# Nanobody design review: a J domain-containing protein

The target is a J domain-containing protein from a Deltaproteobacteria bacterium.

Target sequence: MWCLQGDSSSPAGRDEVKERPNFGEIDAARKLLGLGEEATLEEIKGSYRRLSRKYHPDLCHEEKKACEEMMRKINWAYETLISYVRNYRFSFREEDVRRSDPEEPLRRFYRDWMWGKEAK

Starting nanobody sequence: QVQLVESGGGVVQPGRSLRLSCAASGSLFGVFTMGWYRQAPGKQRELVASIIIGNNDTNYADSVKGRFTISRDNSKNTMYLQMNSLKPEDTAVYYCYAEKVIGQGLTPENSKYYWGQGTQVTVSS

All structures and effects on binding described here are computed predictions, not laboratory measurements.

## Trial 1: Ile53Phe/Val101Asp

The starting nanobody is the first template, meaning the best design so far. Its Ile53, in CDR2, rests on target Trp2, while Val101, in CDR3, lies against target Ala28, Lys31 and Leu32.

The double swap is predicted to reduce affinity, and the template stands. No reliable pose emerges. Burying a charge beside alanine and leucine is a plausible cost, but the bulkier Phe53 could also contribute.

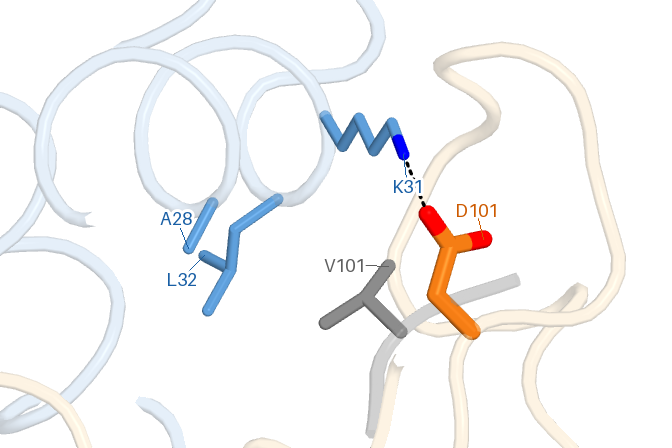
Val101Asp beside target Ala28, Lys31 and Leu32, with the old side chain gray, the new one orange and target residues blue. Throughout, dashed lines are the polar contacts of just the one model drawn; a bond that most other predictions lack is treated as absent in the text.

## Trial 2: Gln104Ile/Ser111Leu

In CDR3, Gln104 contacts target Lys31 and Gly34 and hydrogen-bonds to the backbone of target Leu35. Ser111 has no consistent partner.

Predicted binding surpasses that of the template, and both swaps carry forward. The pose shifts, leaving Ile104 against target Gly34 and Leu111 grazing target Leu32 and Lys73. Added nonpolar surface may outweigh the lost hydrogen bond, though neither swap can be credited alone.

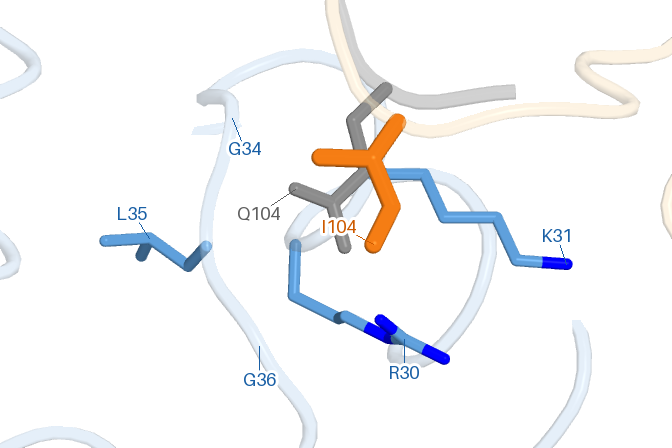
Gln104Ile with target Arg30, Lys31, Gly34, Leu35 and Gly36.

## Trial 3: Ile53Ser

In the shifted pose, the binder's Ile53 has no lasting contact with the target.

Computed affinity is similar to the template's, and the swap is not kept. Ser53 brushes target Glu25 and Trp76, while binder Ser50 loses its hydrogen bond to target Glu69. The side chain at position 53 seems to matter little in this pose.

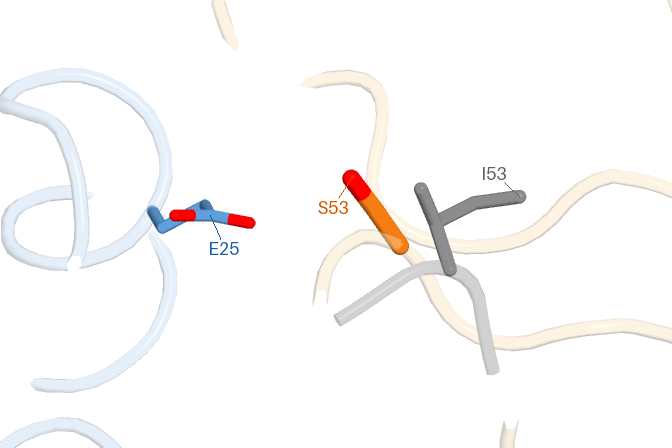
Ile53Ser near target Glu25.

## Trial 4: Gly103Leu/Leu106Phe

Within CDR3, Gly103 just reaches target Lys31, and Leu106 sits among target Tyr55, Met70 and Ile74.

This variant is expected to be a weaker binder than the template and is dropped. Leu103 still only skims target Lys31. Phe106 keeps leucine's partners, adds target Leu32 and Lys73, and makes a backbone hydrogen bond with target Tyr55. These richer contacts do not explain the decline; the cost may lie in replacing the glycine.

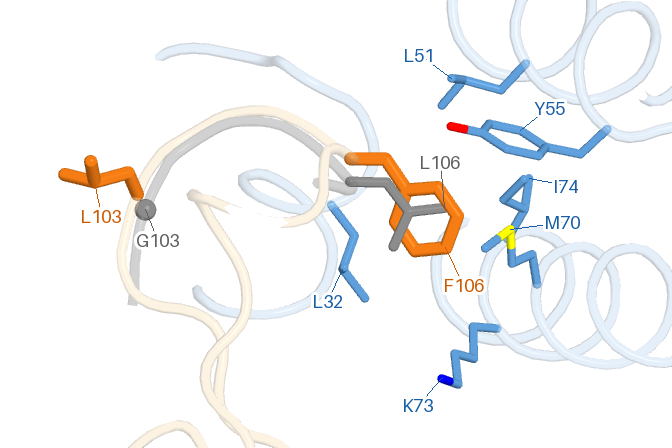
Gly103Leu/Leu106Phe with target Leu32, Tyr55, Met70, Lys73 and Ile74.

## Trial 5: Ser50Asp/Leu111Tyr

Ser50, in CDR2, hydrogen-bonds to target Glu69 and Arg72. Binder Leu111 lightly contacts target Leu32 and Lys73.

The prediction classes this pair as strongly affinity-reducing, so the template stays. The variant has no dependable placement. Aspartate could be repelled by target Glu69 despite the nearby arginine, or tyrosine could fit poorly at position 111.

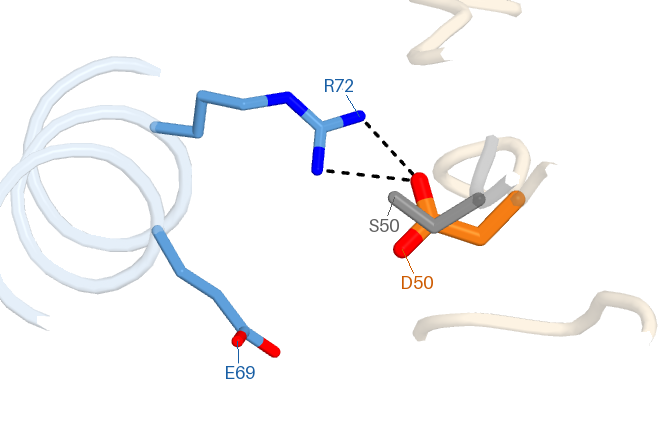
Ser50Asp with target Glu69 and Arg72.

## Trial 6: Ile104Arg/Leu106Val

Binder Ile104 lies on target Gly34, in a loop, and Leu106 meets the helical target residues Tyr55, Met70 and Ile74.

Modelled binding resembles that of the template, which is retained. Arg104 contacts target Gly34 and Leu35 but brings its positive charge close to target Arg30. Val106 keeps leucine's partners and also meets target Leu32 and Lys73. A smaller hydrophobic residue appears acceptable at 106, although the swaps could be offsetting each other.

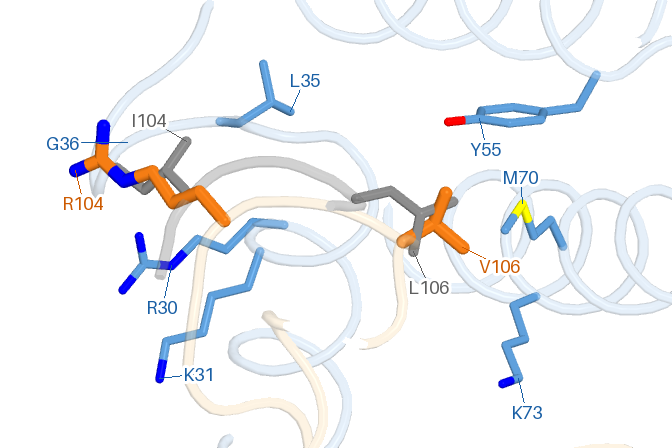
Ile104Arg/Leu106Val with target Arg30, Leu35, Tyr55, Met70 and Lys73.

## Trial 7: Val101Asp/Ile104Val

Binder Val101 nestles against target Ala28, Lys31 and Leu32, while Ile104 covers target Gly34.

Predicted affinity is far lower than the template's, and neither swap is kept. No credible pose is found. Trimming isoleucine to valine is conservative, and Val101Asp also appears in the first trial, so suspicion falls on placing a carboxylate on a largely nonpolar patch. Neither trial isolates it.

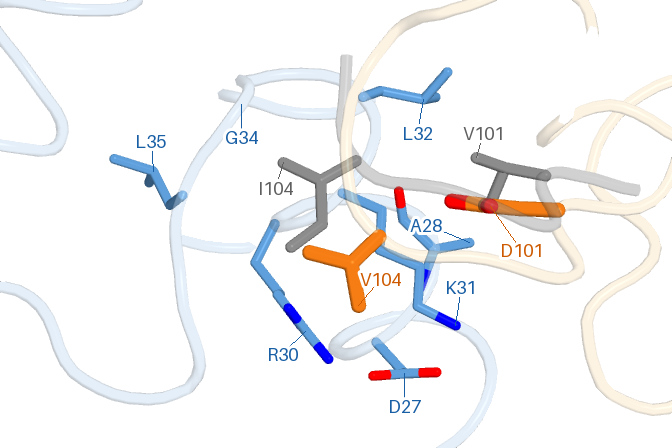
Val101Asp/Ile104Val laid onto the template's pose, with target Ala28, Lys31, Leu32 and Gly34.

## Trial 8: Glu99His

Glu99, in CDR3, forms a salt bridge with target Lys73.

The variant is modelled as a much weaker binder than the template, so Glu99 stays. Its position on the target is unresolved. Histidine is shorter and mostly uncharged at neutral pH, and this lone swap suggests that pairing with the lysine is central to the interface.

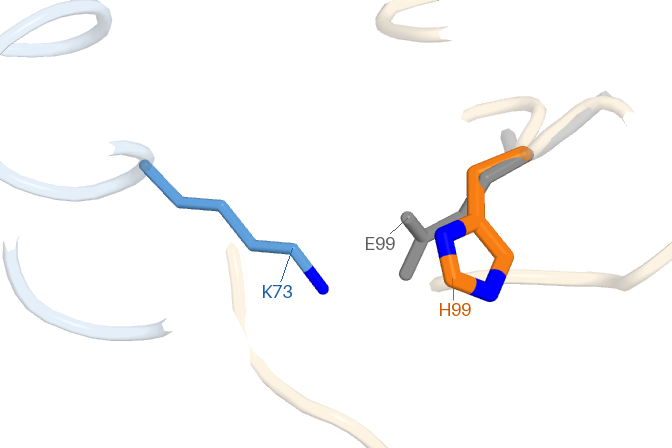
Glu99His laid onto the template's pose, with target Lys73.

## Trial 9: Asn55Val/Asn59Tyr

In CDR2, Asn55 leans on target Trp76. Asn59 hydrogen-bonds to target Glu69 and lies along target Arg72.

The pair is computed to be affinity-reducing and is set aside. Val55 and Tyr59 preserve the packing, but target Glu69 loses its hydrogen bonds from binder positions 59 and 50. Leaving that carboxylate without these partners may account for the decline.

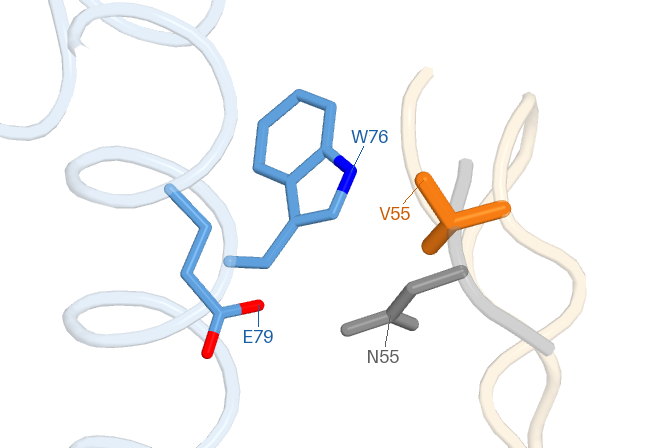
Asn55Val with target Trp76 and Glu79.

## Trial 10: Gly103Val

The binder's Gly103 makes only glancing contact with target Lys31.

Predicted binding trails that of the template, and glycine remains. Val103 finds no stable partner, and binder Val101 loses contact with target Ala28. Together with trial 4, this suggests that glycine's backbone freedom helps CDR3 seat its neighboring residues.

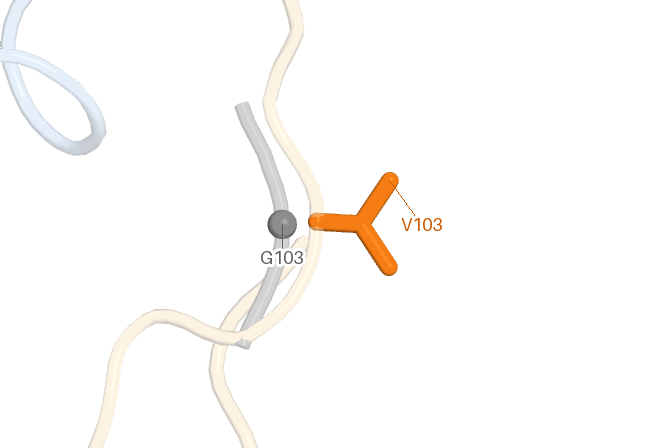
Gly103Val, with no target residue near enough to draw.

## Trial 11: Ile52Gln

Ile52, in CDR2, rests against target Arg72 and Trp76.

Computed affinity is higher, making this variant the template. Gln52 still contacts target Trp76 and adds a hydrogen bond to the backbone of target Arg72. The pose shifts: binder Ile53 now lies on target Glu25 and makes a backbone hydrogen bond with target Trp76.

Meanwhile, binder Ser50 loses its bond to target Glu69, Asn55 leaves target Trp76, and Asp57 gives up its salt bridge with target Arg72. The new seating apparently more than repays those losses.

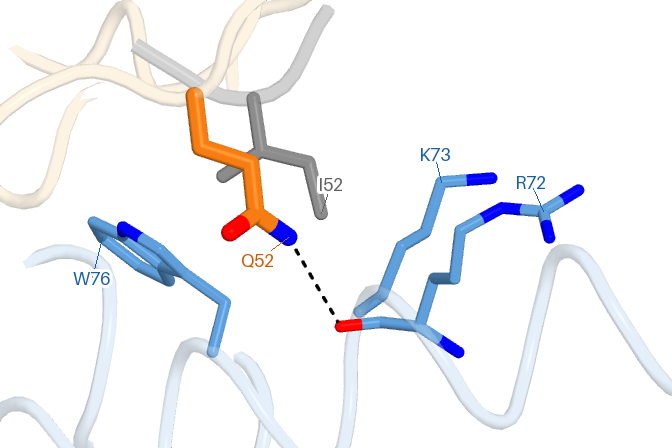
Ile52Gln with target Arg72, Lys73 and Trp76.

## Trial 12: Phe29His/Phe32Asn

In CDR1, Phe29 covers target Phe23, Gly24 and Asp27, while Phe32 fits among target Leu32, Lys73 and Trp76.

This variant is expected to bind far more weakly than the template and is discarded. It cannot be placed with confidence. Both swaps replace broad hydrophobic rings with smaller polar groups, probably removing important packing, though their separate costs are unknown.

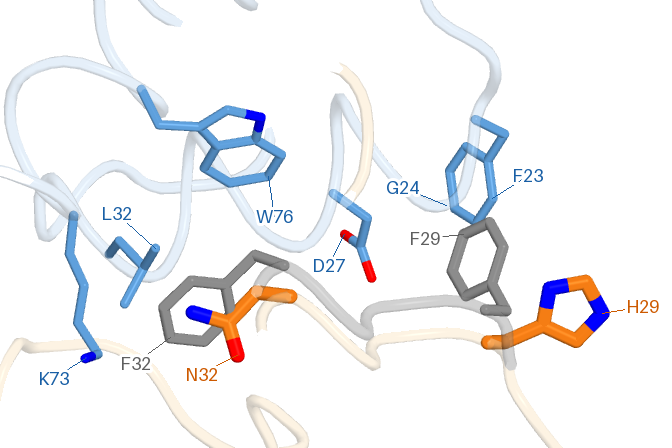
Phe29His/Phe32Asn with target Phe23, Gly24, Asp27, Leu32, Lys73 and Trp76.

## Trial 13: Gly105Thr/Leu106Pro

Binder Gly105 shares a backbone-to-backbone hydrogen bond with target Lys31. Leu106 now contacts target Tyr55, Met70, Lys73 and Ile74.

The predicted effect is a large loss of affinity, and the template holds. No trustworthy pose results. Branched threonine and cyclic proline both restrict the backbone, so either could distort the stretch that supplies the hydrogen bond and the packing.

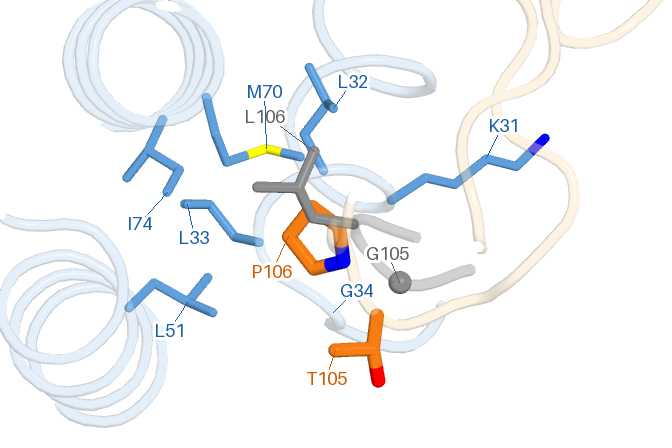
Gly105Thr/Leu106Pro with target Lys31, Leu32, Met70 and Ile74.

## Trial 14: Gly54Asn/Leu106Gln

Gly54, in CDR2, sits at the edge of contact with target Glu25. Binder Leu106 occupies the patch formed by target Tyr55, Met70, Lys73 and Ile74.

Modelled binding falls far behind that of the template, and both swaps are dropped. The binding geometry is uncertain. A polar amide probably suits this mostly hydrophobic patch poorly, although losing the flexibility of Gly54 may also matter.

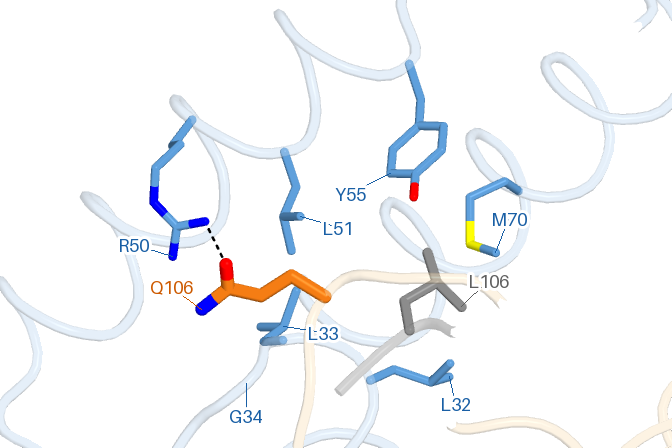
Leu106Gln with target Leu32, Leu51, Tyr55 and Met70.

## Trial 15: Gln52Phe/Lys112Glu

Binder Gln52 bonds to the backbone of target Arg72 and touches target Trp76. Lys112, in CDR3, has no persistent target contact.

Predicted affinity is higher than the template's, and both swaps carry forward. Phe52 gives up the hydrogen bond but spreads across target Arg72, Lys73 and Trp76. A ring plausibly suits the tryptophan and the long hydrocarbon stems of the basic residues. Glu112 has no regular partner either, yet its charge could complement this lysine- and arginine-rich site from a distance, so the credit cannot be divided.

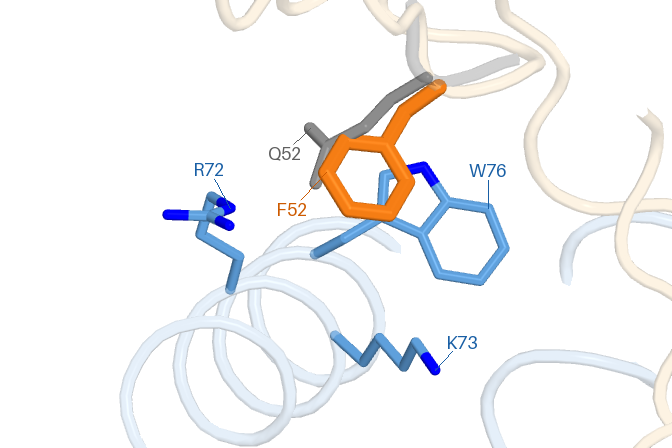
Gln52Phe with target Arg72, Lys73 and Trp76.

## Trial 16: Phe52Leu

The template's Phe52 spans target Arg72, Lys73 and Trp76.

The leucine variant is computed to be a much weaker binder, so phenylalanine stays. Leu52 reaches only target Trp76, and the pose moves. Binder Asn55 regains target Trp76 and Asp57 its salt bridge with target Arg72, but hydrogen bonds are lost from the Ile53 backbone to target Trp76 and from binder Tyr113 to target Lys73.

Since glutamine also outperforms isoleucine here, hydrophobicity alone seems insufficient. What appears to count is the pose that residue 52 supports.

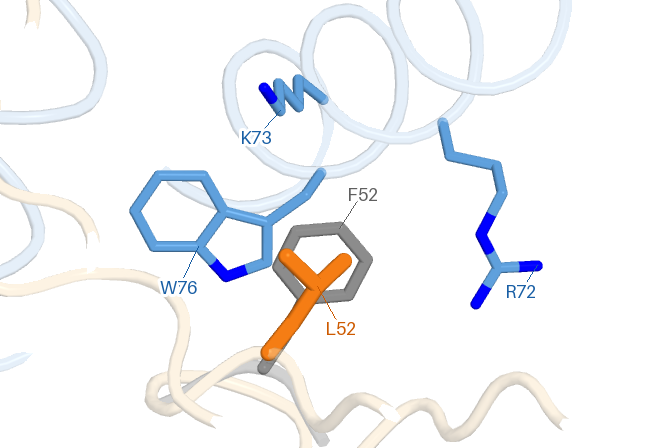
Phe52Leu with target Arg72, Lys73 and Trp76.

## Trial 17: Ile104Glu/Gly105Thr

Binder Ile104 touches target Gly34, and the backbone of Gly105 bonds to that of target Lys31.

The pair is predicted to be strongly affinity-reducing and is not adopted. No convincing pose appears. Gly105Thr again accompanies a large decline, consistent with a need for glycine, but the new charge at 104 cannot be cleared of blame.

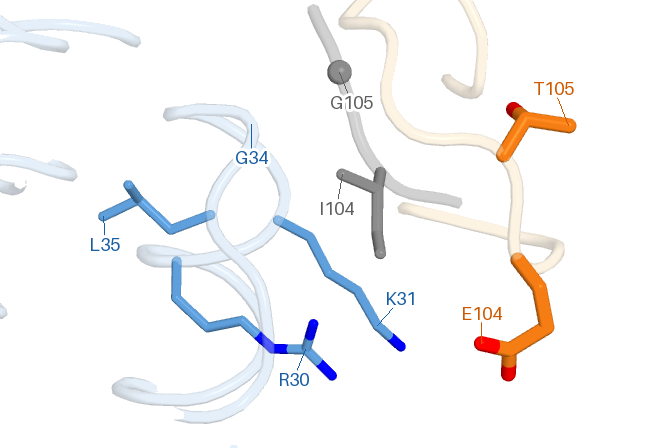
Ile104Glu/Gly105Thr laid onto the template's pose, with target Arg30, Lys31, Gly34 and Leu35.

## Trial 18: Gly30Phe

Gly30, in CDR1, makes faint contact with target Ala28.

Expected binding falls far short of the template's, and glycine is retained. With no well-defined pose, contacts offer no explanation. A large ring may crowd or reshape the loop that presents binder Phe29 and Phe32.

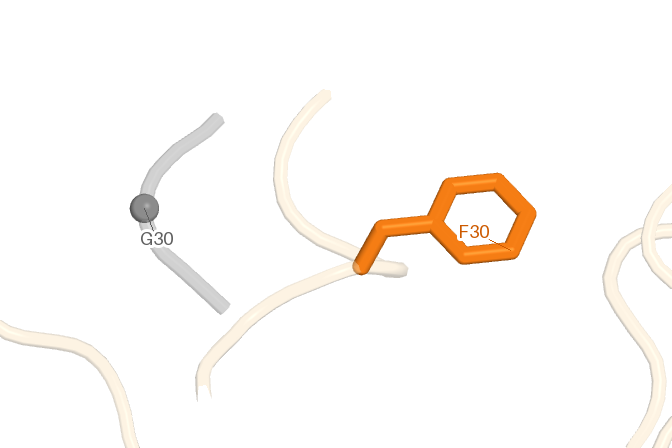
Gly30Phe laid onto the template's pose, with no target residue near enough to draw.

## The final design

The best design is the template from trial 15, which differs from the start by Ile52Phe/Gln104Ile/Ser111Leu/Lys112Glu. Its predicted binding is far better than the starting nanobody's, and its interface is modelled with moderate confidence.

Final sequence: QVQLVESGGGVVQPGRSLRLSCAASGSLFGVFTMGWYRQAPGKQRELVASIFIGNNDTNYADSVKGRFTISRDNSKNTMYLQMNSLKPEDTAVYYCYAEKVIGIGLTPENLEYYWGQGTQVTVSS

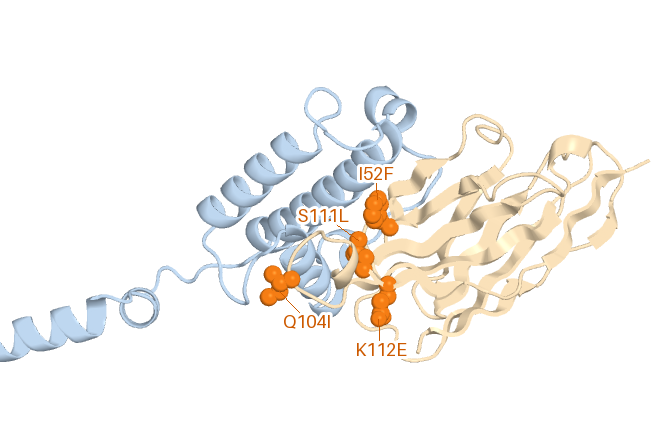
The final complex, with the target pale blue, the binder pale orange and side chains that differ from the start as orange spheres.

## What this target wants from a binder

The predictions favor aromatic rings against the target's helices: binder Phe52 on target Arg72, Lys73 and Trp76, Phe32 on target Leu32, Lys73 and Trp76, and Phe29 near target Phe23. The CDR1 rings are tested only together. An acidic residue at binder position 99, facing target Lys73, is also favored, as is a pose that keeps the hydrogen bonds from binder Tyr113 and the Ile53 backbone.

In CDR3, the predictions favor a compact nonpolar residue at 101 and an aliphatic one at 106, where leucine is retained and valine appears tolerated. Isoleucine suits 104, though that position seems more permissive. These preferences rest on paired swaps, and the separate value of Leu111 and Glu112 is unknown.

The clearest changes to avoid are leucine at 52, histidine at 99, and bulk in place of Gly30 or Gly103. With less certainty, the predictions also disfavor aspartate at 50 or 101, threonine at 105, proline or glutamine at 106, and the Asn55Val/Asn59Tyr pair.